Scientist: How does an antibody grip a patch where oily side chains sit among charged ones, without burying a polar group that has no partner? The target is an EFTu/EF1A C-terminal domain-containing protein from Alphaproteobacteria.

Its sequence is: MDGDVIRIRAMIRLLGAFEGGRPSPIRGSYRPSHNFFGPADRAMMIGFIDLPEGSELRPGESMEASIAFWQAPGLDELLHPGRQWRIQEGLRLVGIGTVLAVLPPGEDQ

The starting antibody Fv is: VH: DVQLQESGPGLVKPSQSLSLTCSVTGYSITDTFLWSWIRQFPGNKLEWMGYINVDGNTKFNPSLKSRFSITRDTSKNQFFLKLNSVTTEDTATYYCTRYDFLSPSLDFWGQGTSVTVSS VL: DIQLTQTTSSLSASLGDRVTISCRASQDISNELNWYQQKPDGTVKLLIYYASNLASGVPSRFTASGSGRDYSLAISNLEQEDIATYFCQQSESLPATFGGGTKLEIK

Colleague: The site mixes hydrophobic target residues F18, L15, L93 and I96 with charged R13, E19 and R86. Every structure and binding change here is a computational prediction, not an observation. HC and LC mark the antibody's heavy and light chains, each numbered sequentially, and unmarked residues are the target's. The parent sequence is the best design so far.

Scientist: Is the design with HC T32W and HC L34R, both in CDR-H1, going to bind worse?

Colleague: Yes, far worse in the prediction, with no reliable binding pose. HC T32 hydrogen-bonds to R86 and rests against L93 and I96, while HC L34 lies against E19. Both replacements are larger and may crowd the site, even though arginine could complement E19.

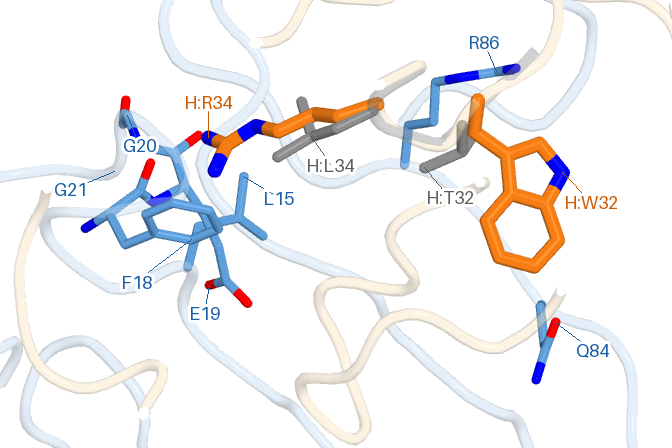
HC T32W and HC L34R are overlaid on the parent pose near E19 and R86, with old side chains gray, new ones orange and target residues blue. The close-ups each come from a single predicted structure, whose polar contacts are dashed; a bond that most other predictions lack is treated as absent in the text.

Scientist: Does HC Y51F, in CDR-H2, leave binding unchanged?

Colleague: No, predicted binding drops sharply, and the model cannot place the antibody with confidence. HC Y51 sits against F18 and hydrogen-bonds to its backbone. Phenylalanine keeps the ring and lacks only the hydroxyl, so that bond appears crucial.

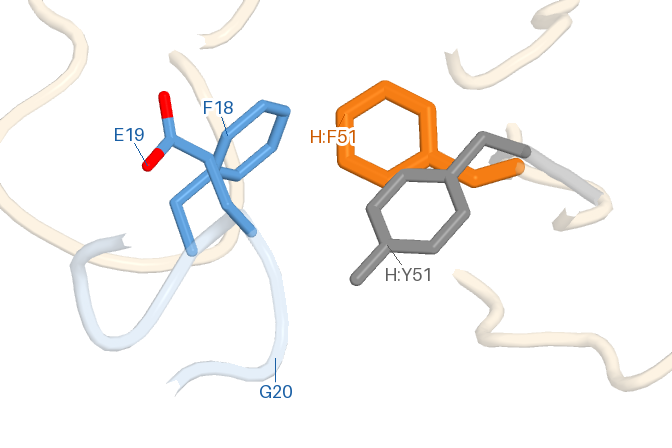
HC Y51F is overlaid on the parent pose beside F18, E19 and G20.

Scientist: Does LC Y50T, in CDR-L2, enhance affinity over the parent sequence?

Colleague: Yes, predicted affinity is enhanced, and the mutation is carried forward. The tyrosine only grazes G60, and threonine makes no lasting contact. Meanwhile HC D31 loses its salt bridge to R86, and HC T32 its packing there. The contacts don't explain the gain.

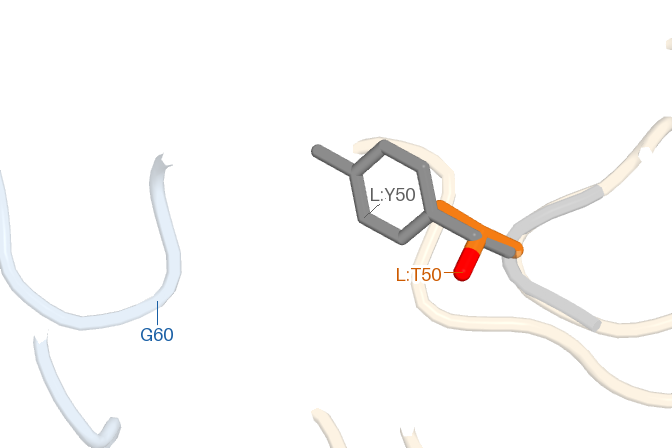
LC Y50T is shown with G60.

Scientist: Is HC P104Q, in CDR-H3, better, worse or the same?

Colleague: About the same by prediction, so it is not kept. Glutamine leans on R13 as proline does, and HC T32 regains its packing on R86. The proline ring seems dispensable.

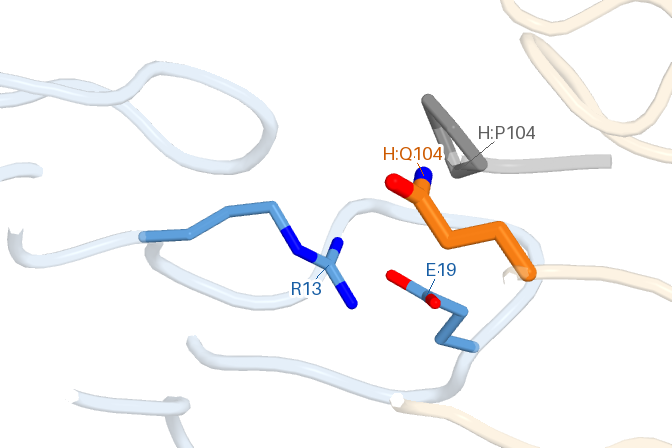
HC P104Q is shown with R13 and E19.

Scientist: Is HC Y51T going to bind worse?

Colleague: Yes, the model expects much weaker binding and finds no dependable pose. Threonine has a hydroxyl, but is probably too short to reach the F18 backbone, and it has no ring to lay against F18.

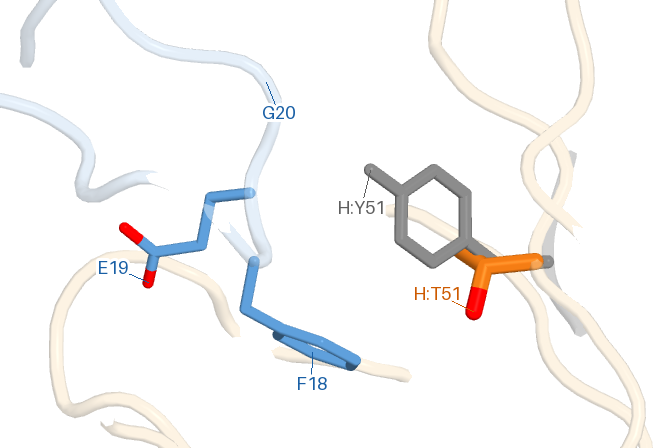
HC Y51T is overlaid on the parent pose near F18, E19 and G20.

Scientist: Does HC Y51H, together with HC Y99D in CDR-H3, leave binding unchanged?

Colleague: No, computed binding falls steeply, and the pose is uncertain. HC Y99 contacts F18 and E19 and hydrogen-bonds to E19, so aspartate would put one negative charge near another. Histidine also lacks the reach of HC Y51. Either could be responsible.

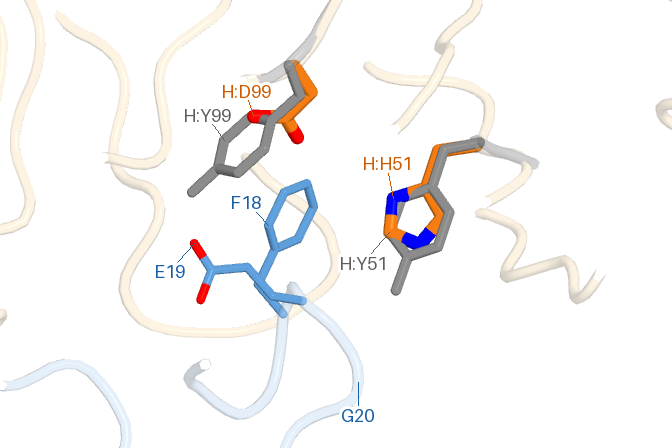
HC Y51H and HC Y99D are overlaid on the parent pose by F18 and E19.

Scientist: Does HC T32S with HC Y99L enhance affinity?

Colleague: No, predicted affinity is greatly diminished, with no convincing pose. Serine could still bond to R86, but lacks threonine's methyl group for packing on L93. Leucine cannot supply tyrosine's hydrogen bond to E19. That looks the larger loss, though the two are not separated.

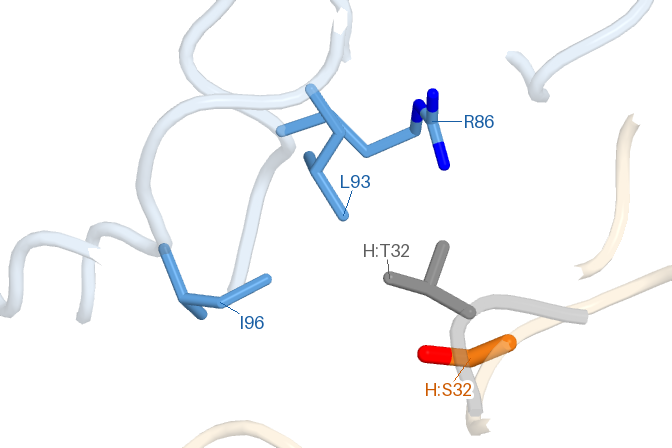
HC T32S is overlaid on the parent pose near R86, L93 and I96.

Scientist: How does HC Y99R with LC E92D, in CDR-L3, compare: better, worse or the same?

Colleague: Far worse, the model predicts, and no clear pose emerges. LC E92 only brushes A17 and F18, which makes losing HC Y99 the likelier cause. Arginine might pair with E19, yet be a poor substitute for the ring against F18.

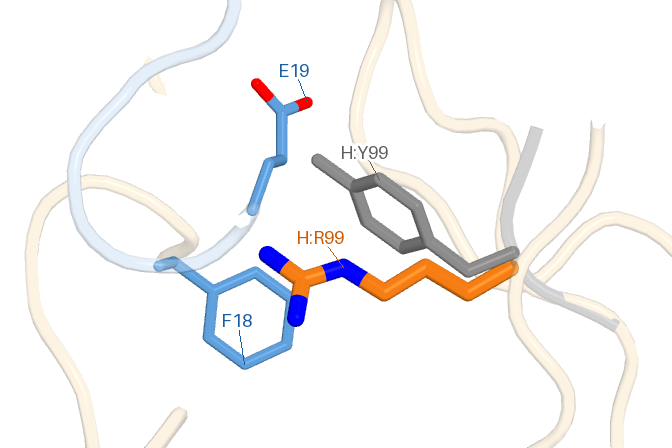
HC Y99R is overlaid on the parent pose beside F18 and E19.

Scientist: Will HC Y51I with LC E32Y, in CDR-L1, bind worse?

Colleague: Yes, predicted binding is much worse, without a trustworthy pose. In this parent sequence LC E32 is only just in touch with R13 and G60. Isoleucine cannot make HC Y51's bond to the F18 backbone, which could account for the result whatever the LC tyrosine does.

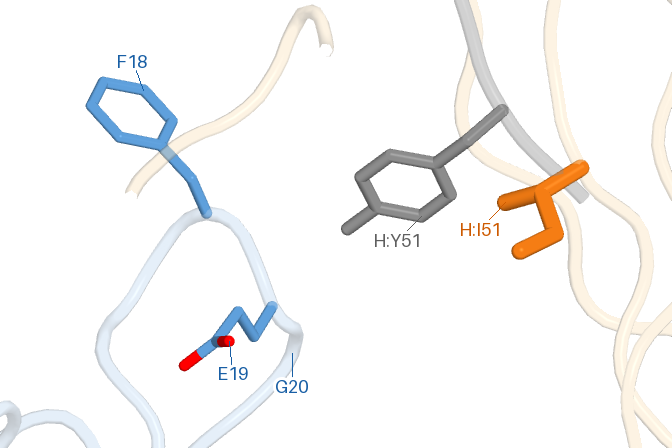
HC Y51I is shown with F18, E19 and G20.

Scientist: Does HC N57Q, in CDR-H2, with LC S91M, in CDR-L3, leave binding unchanged?

Colleague: No, expected binding goes far down, and the antibody finds no secure placement. HC N57 has no regular contact with the target, whereas little LC S91 lies against F18. Methionine may take up room that F18 needs, although the HC mutation cannot be excluded.

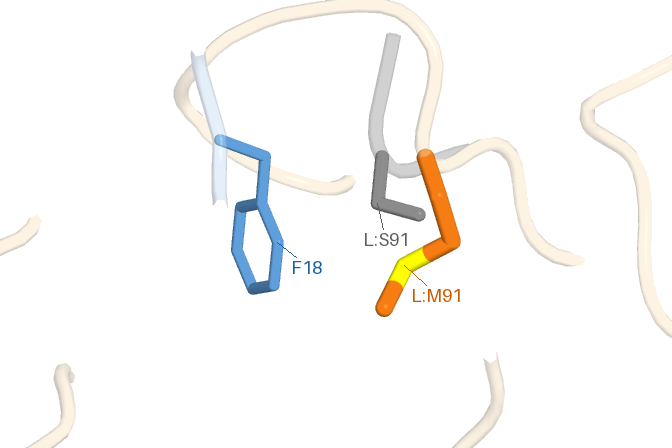
LC S91M is shown with F18.

Scientist: Does HC T32I with HC P104R enhance affinity?

Colleague: No, computed affinity is comparable, and the parent sequence stays. Isoleucine gives up threonine's bond to R86 and contact with L93, merely skimming P39 and R86. Arginine rests on R13 as proline does, despite the like charges. Both positions seem to have some latitude, unless opposing effects cancel.

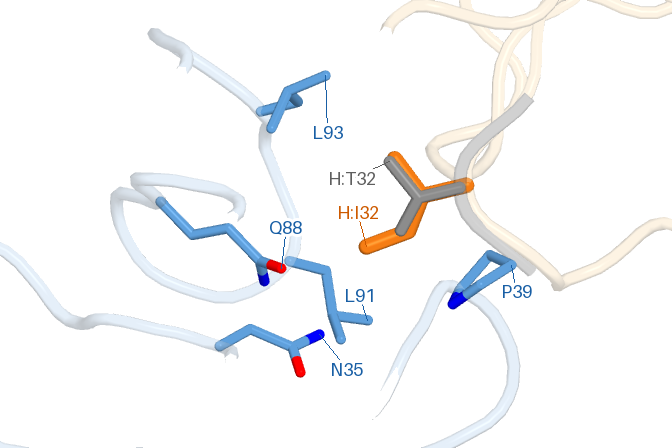
HC T32I is shown near P39 and L93, with the earlier binder overlaid on the new pose.

Scientist: Is HC F101M, in CDR-H3, with LC E32S better, worse or the same?

Colleague: The prediction is about the same, so neither is kept. Methionine preserves phenylalanine's backbone hydrogen bond to R13 and its contacts with L15, E19 and L93, and adds I96. Serine drops glutamate's faint contacts with R13 and G60, and HC T32 loses its bond to R86. An aromatic ring appears unnecessary at HC 101.

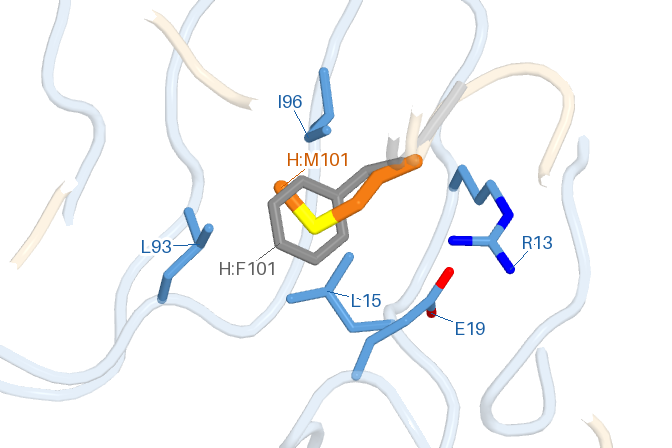
HC F101M is shown with R13, L15, E19, L93 and I96.

Scientist: Is HC F101L with LC E32H going to bind worse?

Colleague: No, it is predicted to bind better, and both mutations enter the parent sequence. Leucine keeps the backbone bond to R13 and the contacts with L15 and E19, trading L93 for I96. Histidine settles against G60 and hydrogen-bonds to its backbone, where glutamate hardly reaches. Glycine leaves its backbone accessible, which plausibly suits a polar ring, but the credit belongs to the pair.

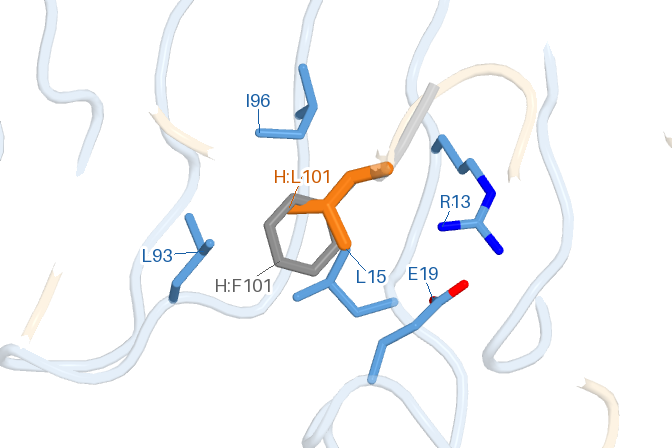
HC F101L is shown with R13, L15, E19, L93 and I96.

Scientist: Does HC T32D with HC V54W, in CDR-H2, leave binding unchanged?

Colleague: No, predicted binding goes up, and both are carried forward. Aspartate turns threonine's hydrogen bond with R86 into a salt bridge, keeping contact with L93 but not I96. Valine touches P39, whereas tryptophan lies on L93, and HC Y51 loses a contact with E19. Charge pairing and hydrophobic cover could each help.

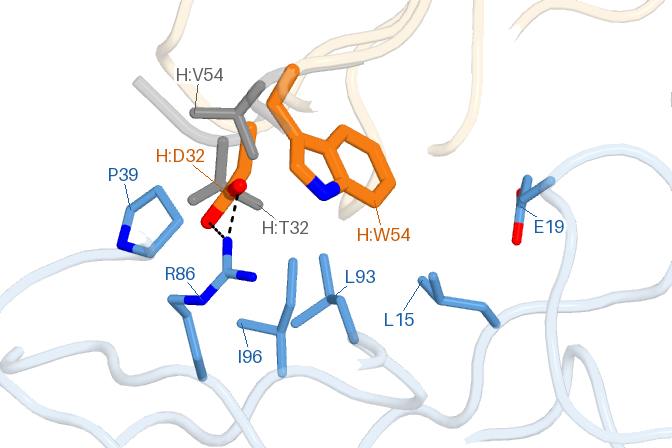
HC T32D and HC V54W are shown with P39, R86, L93 and I96.

Scientist: Does HC L101Y with LC H32S enhance affinity?

Colleague: No, modelled affinity is sharply diminished. Tyrosine keeps the R13 backbone bond and L15, but exchanges E19 and I96 for L93. HC D32 and HC W54 both lose L93, and HC D32 picks up P39. Serine forfeits histidine's hold on G60. The damage could come from that lost bond, from tyrosine displacing its neighbours, or from both.

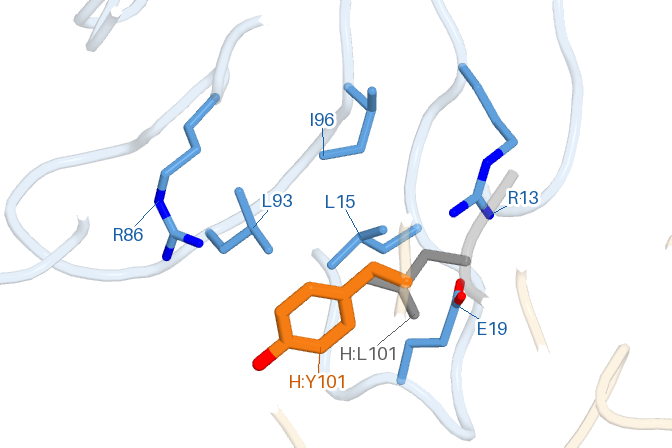
HC L101Y is shown with R13, L15, E19, L93 and I96.

Scientist: Is HC L101I alone better, worse or the same?

Colleague: Worse, according to the prediction. The backbone bond to R13 and the I96 contact survive, but L15 and E19 are lost. Isoleucine branches closer to the backbone than leucine, so shape seems to matter as well as hydrophobicity.

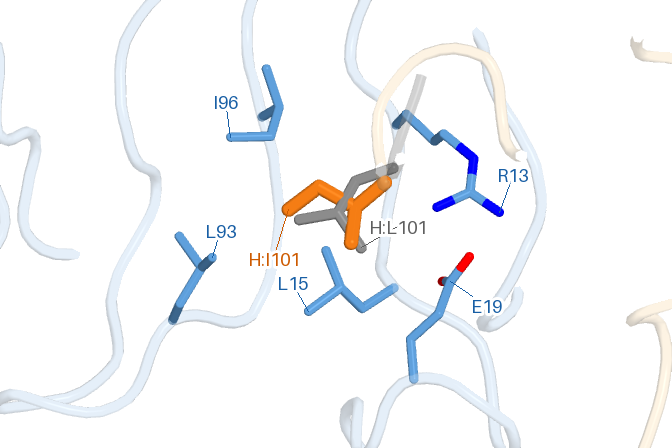
HC L101I is shown with R13, L15, E19, L93 and I96.

Scientist: Will HC W54P bind worse?

Colleague: No, it is expected to bind about equally, and tryptophan stays. Proline leaves L93 and only grazes P39 and R86, and HC D32 also loses L93. However, HC D55 gains a salt bridge to R86, and HC Y51 now contacts E19 and bonds to its backbone. These gains may compensate, so tryptophan does not look essential.

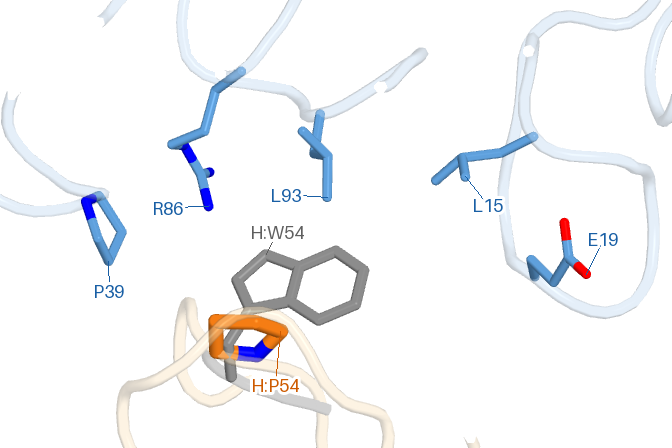
HC W54P is shown with E19, P39, R86 and L93.

Scientist: Does HC L34I with HC Y51S leave binding unchanged?

Colleague: No, predicted binding goes down heavily. Isoleucine still meets E19 as leucine does, but serine loses both tyrosine's packing on F18 and its bond to that backbone. HC P104 also parts from R13. Losing HC Y51 is the likelier cause, as with the other replacements there.

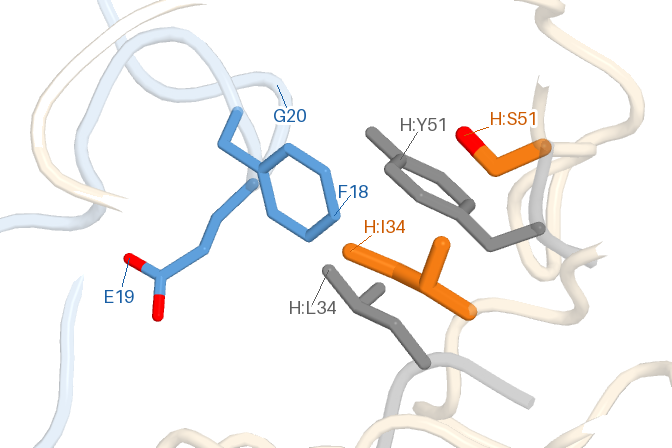
HC L34I and HC Y51S are shown with F18, E19 and G20.

Scientist: Which design is best overall?

Colleague: The one with HC T32D, HC V54W, HC F101L, LC E32H and LC Y50T. It is predicted to bind far better than the start, with a confidently modelled interface.

Its sequence is: VH: DVQLQESGPGLVKPSQSLSLTCSVTGYSITDDFLWSWIRQFPGNKLEWMGYINWDGNTKFNPSLKSRFSITRDTSKNQFFLKLNSVTTEDTATYYCTRYDLLSPSLDFWGQGTSVTVSS VL: DIQLTQTTSSLSASLGDRVTISCRASQDISNHLNWYQQKPDGTVKLLIYTASNLASGVPSRFTASGSGRDYSLAISNLEQEDIATYFCQQSESLPATFGGGTKLEIK

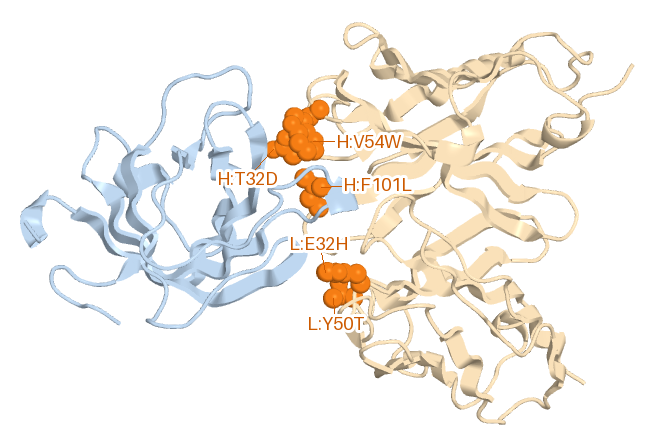
The whole final complex is shown with the target pale blue, the binder pale orange and the mutated side chains as orange spheres.

Scientist: What does this target want from a binder?

Colleague: The predictions favor a close enclosure for F18, formed by HC W48, HC Y51, HC Y99, LC S91, LC L94 and LC A96. The clearest preference is tyrosine at HC 51, whose ring and hydroxyl together meet F18 and its backbone. They also favor tyrosine at HC 99 for E19, leucine at HC 34 and a small residue at LC 91, though those are only changed in pairs.

Beyond that, they favor leucine at HC 101 against L15, E19 and I96, with its backbone bonded to R13, and threonine over tyrosine at LC 50. An acid at HC 32 facing R86 and a histidine at LC 32 facing the G60 backbone each belong to an improved pair. HC 54 and HC 104 appear more forgiving. The predictions argue against replacing either tyrosine around F18, putting isoleucine at HC 101 and, less certainly, adding bulk at LC 91 or at HC 32 and HC 34 together.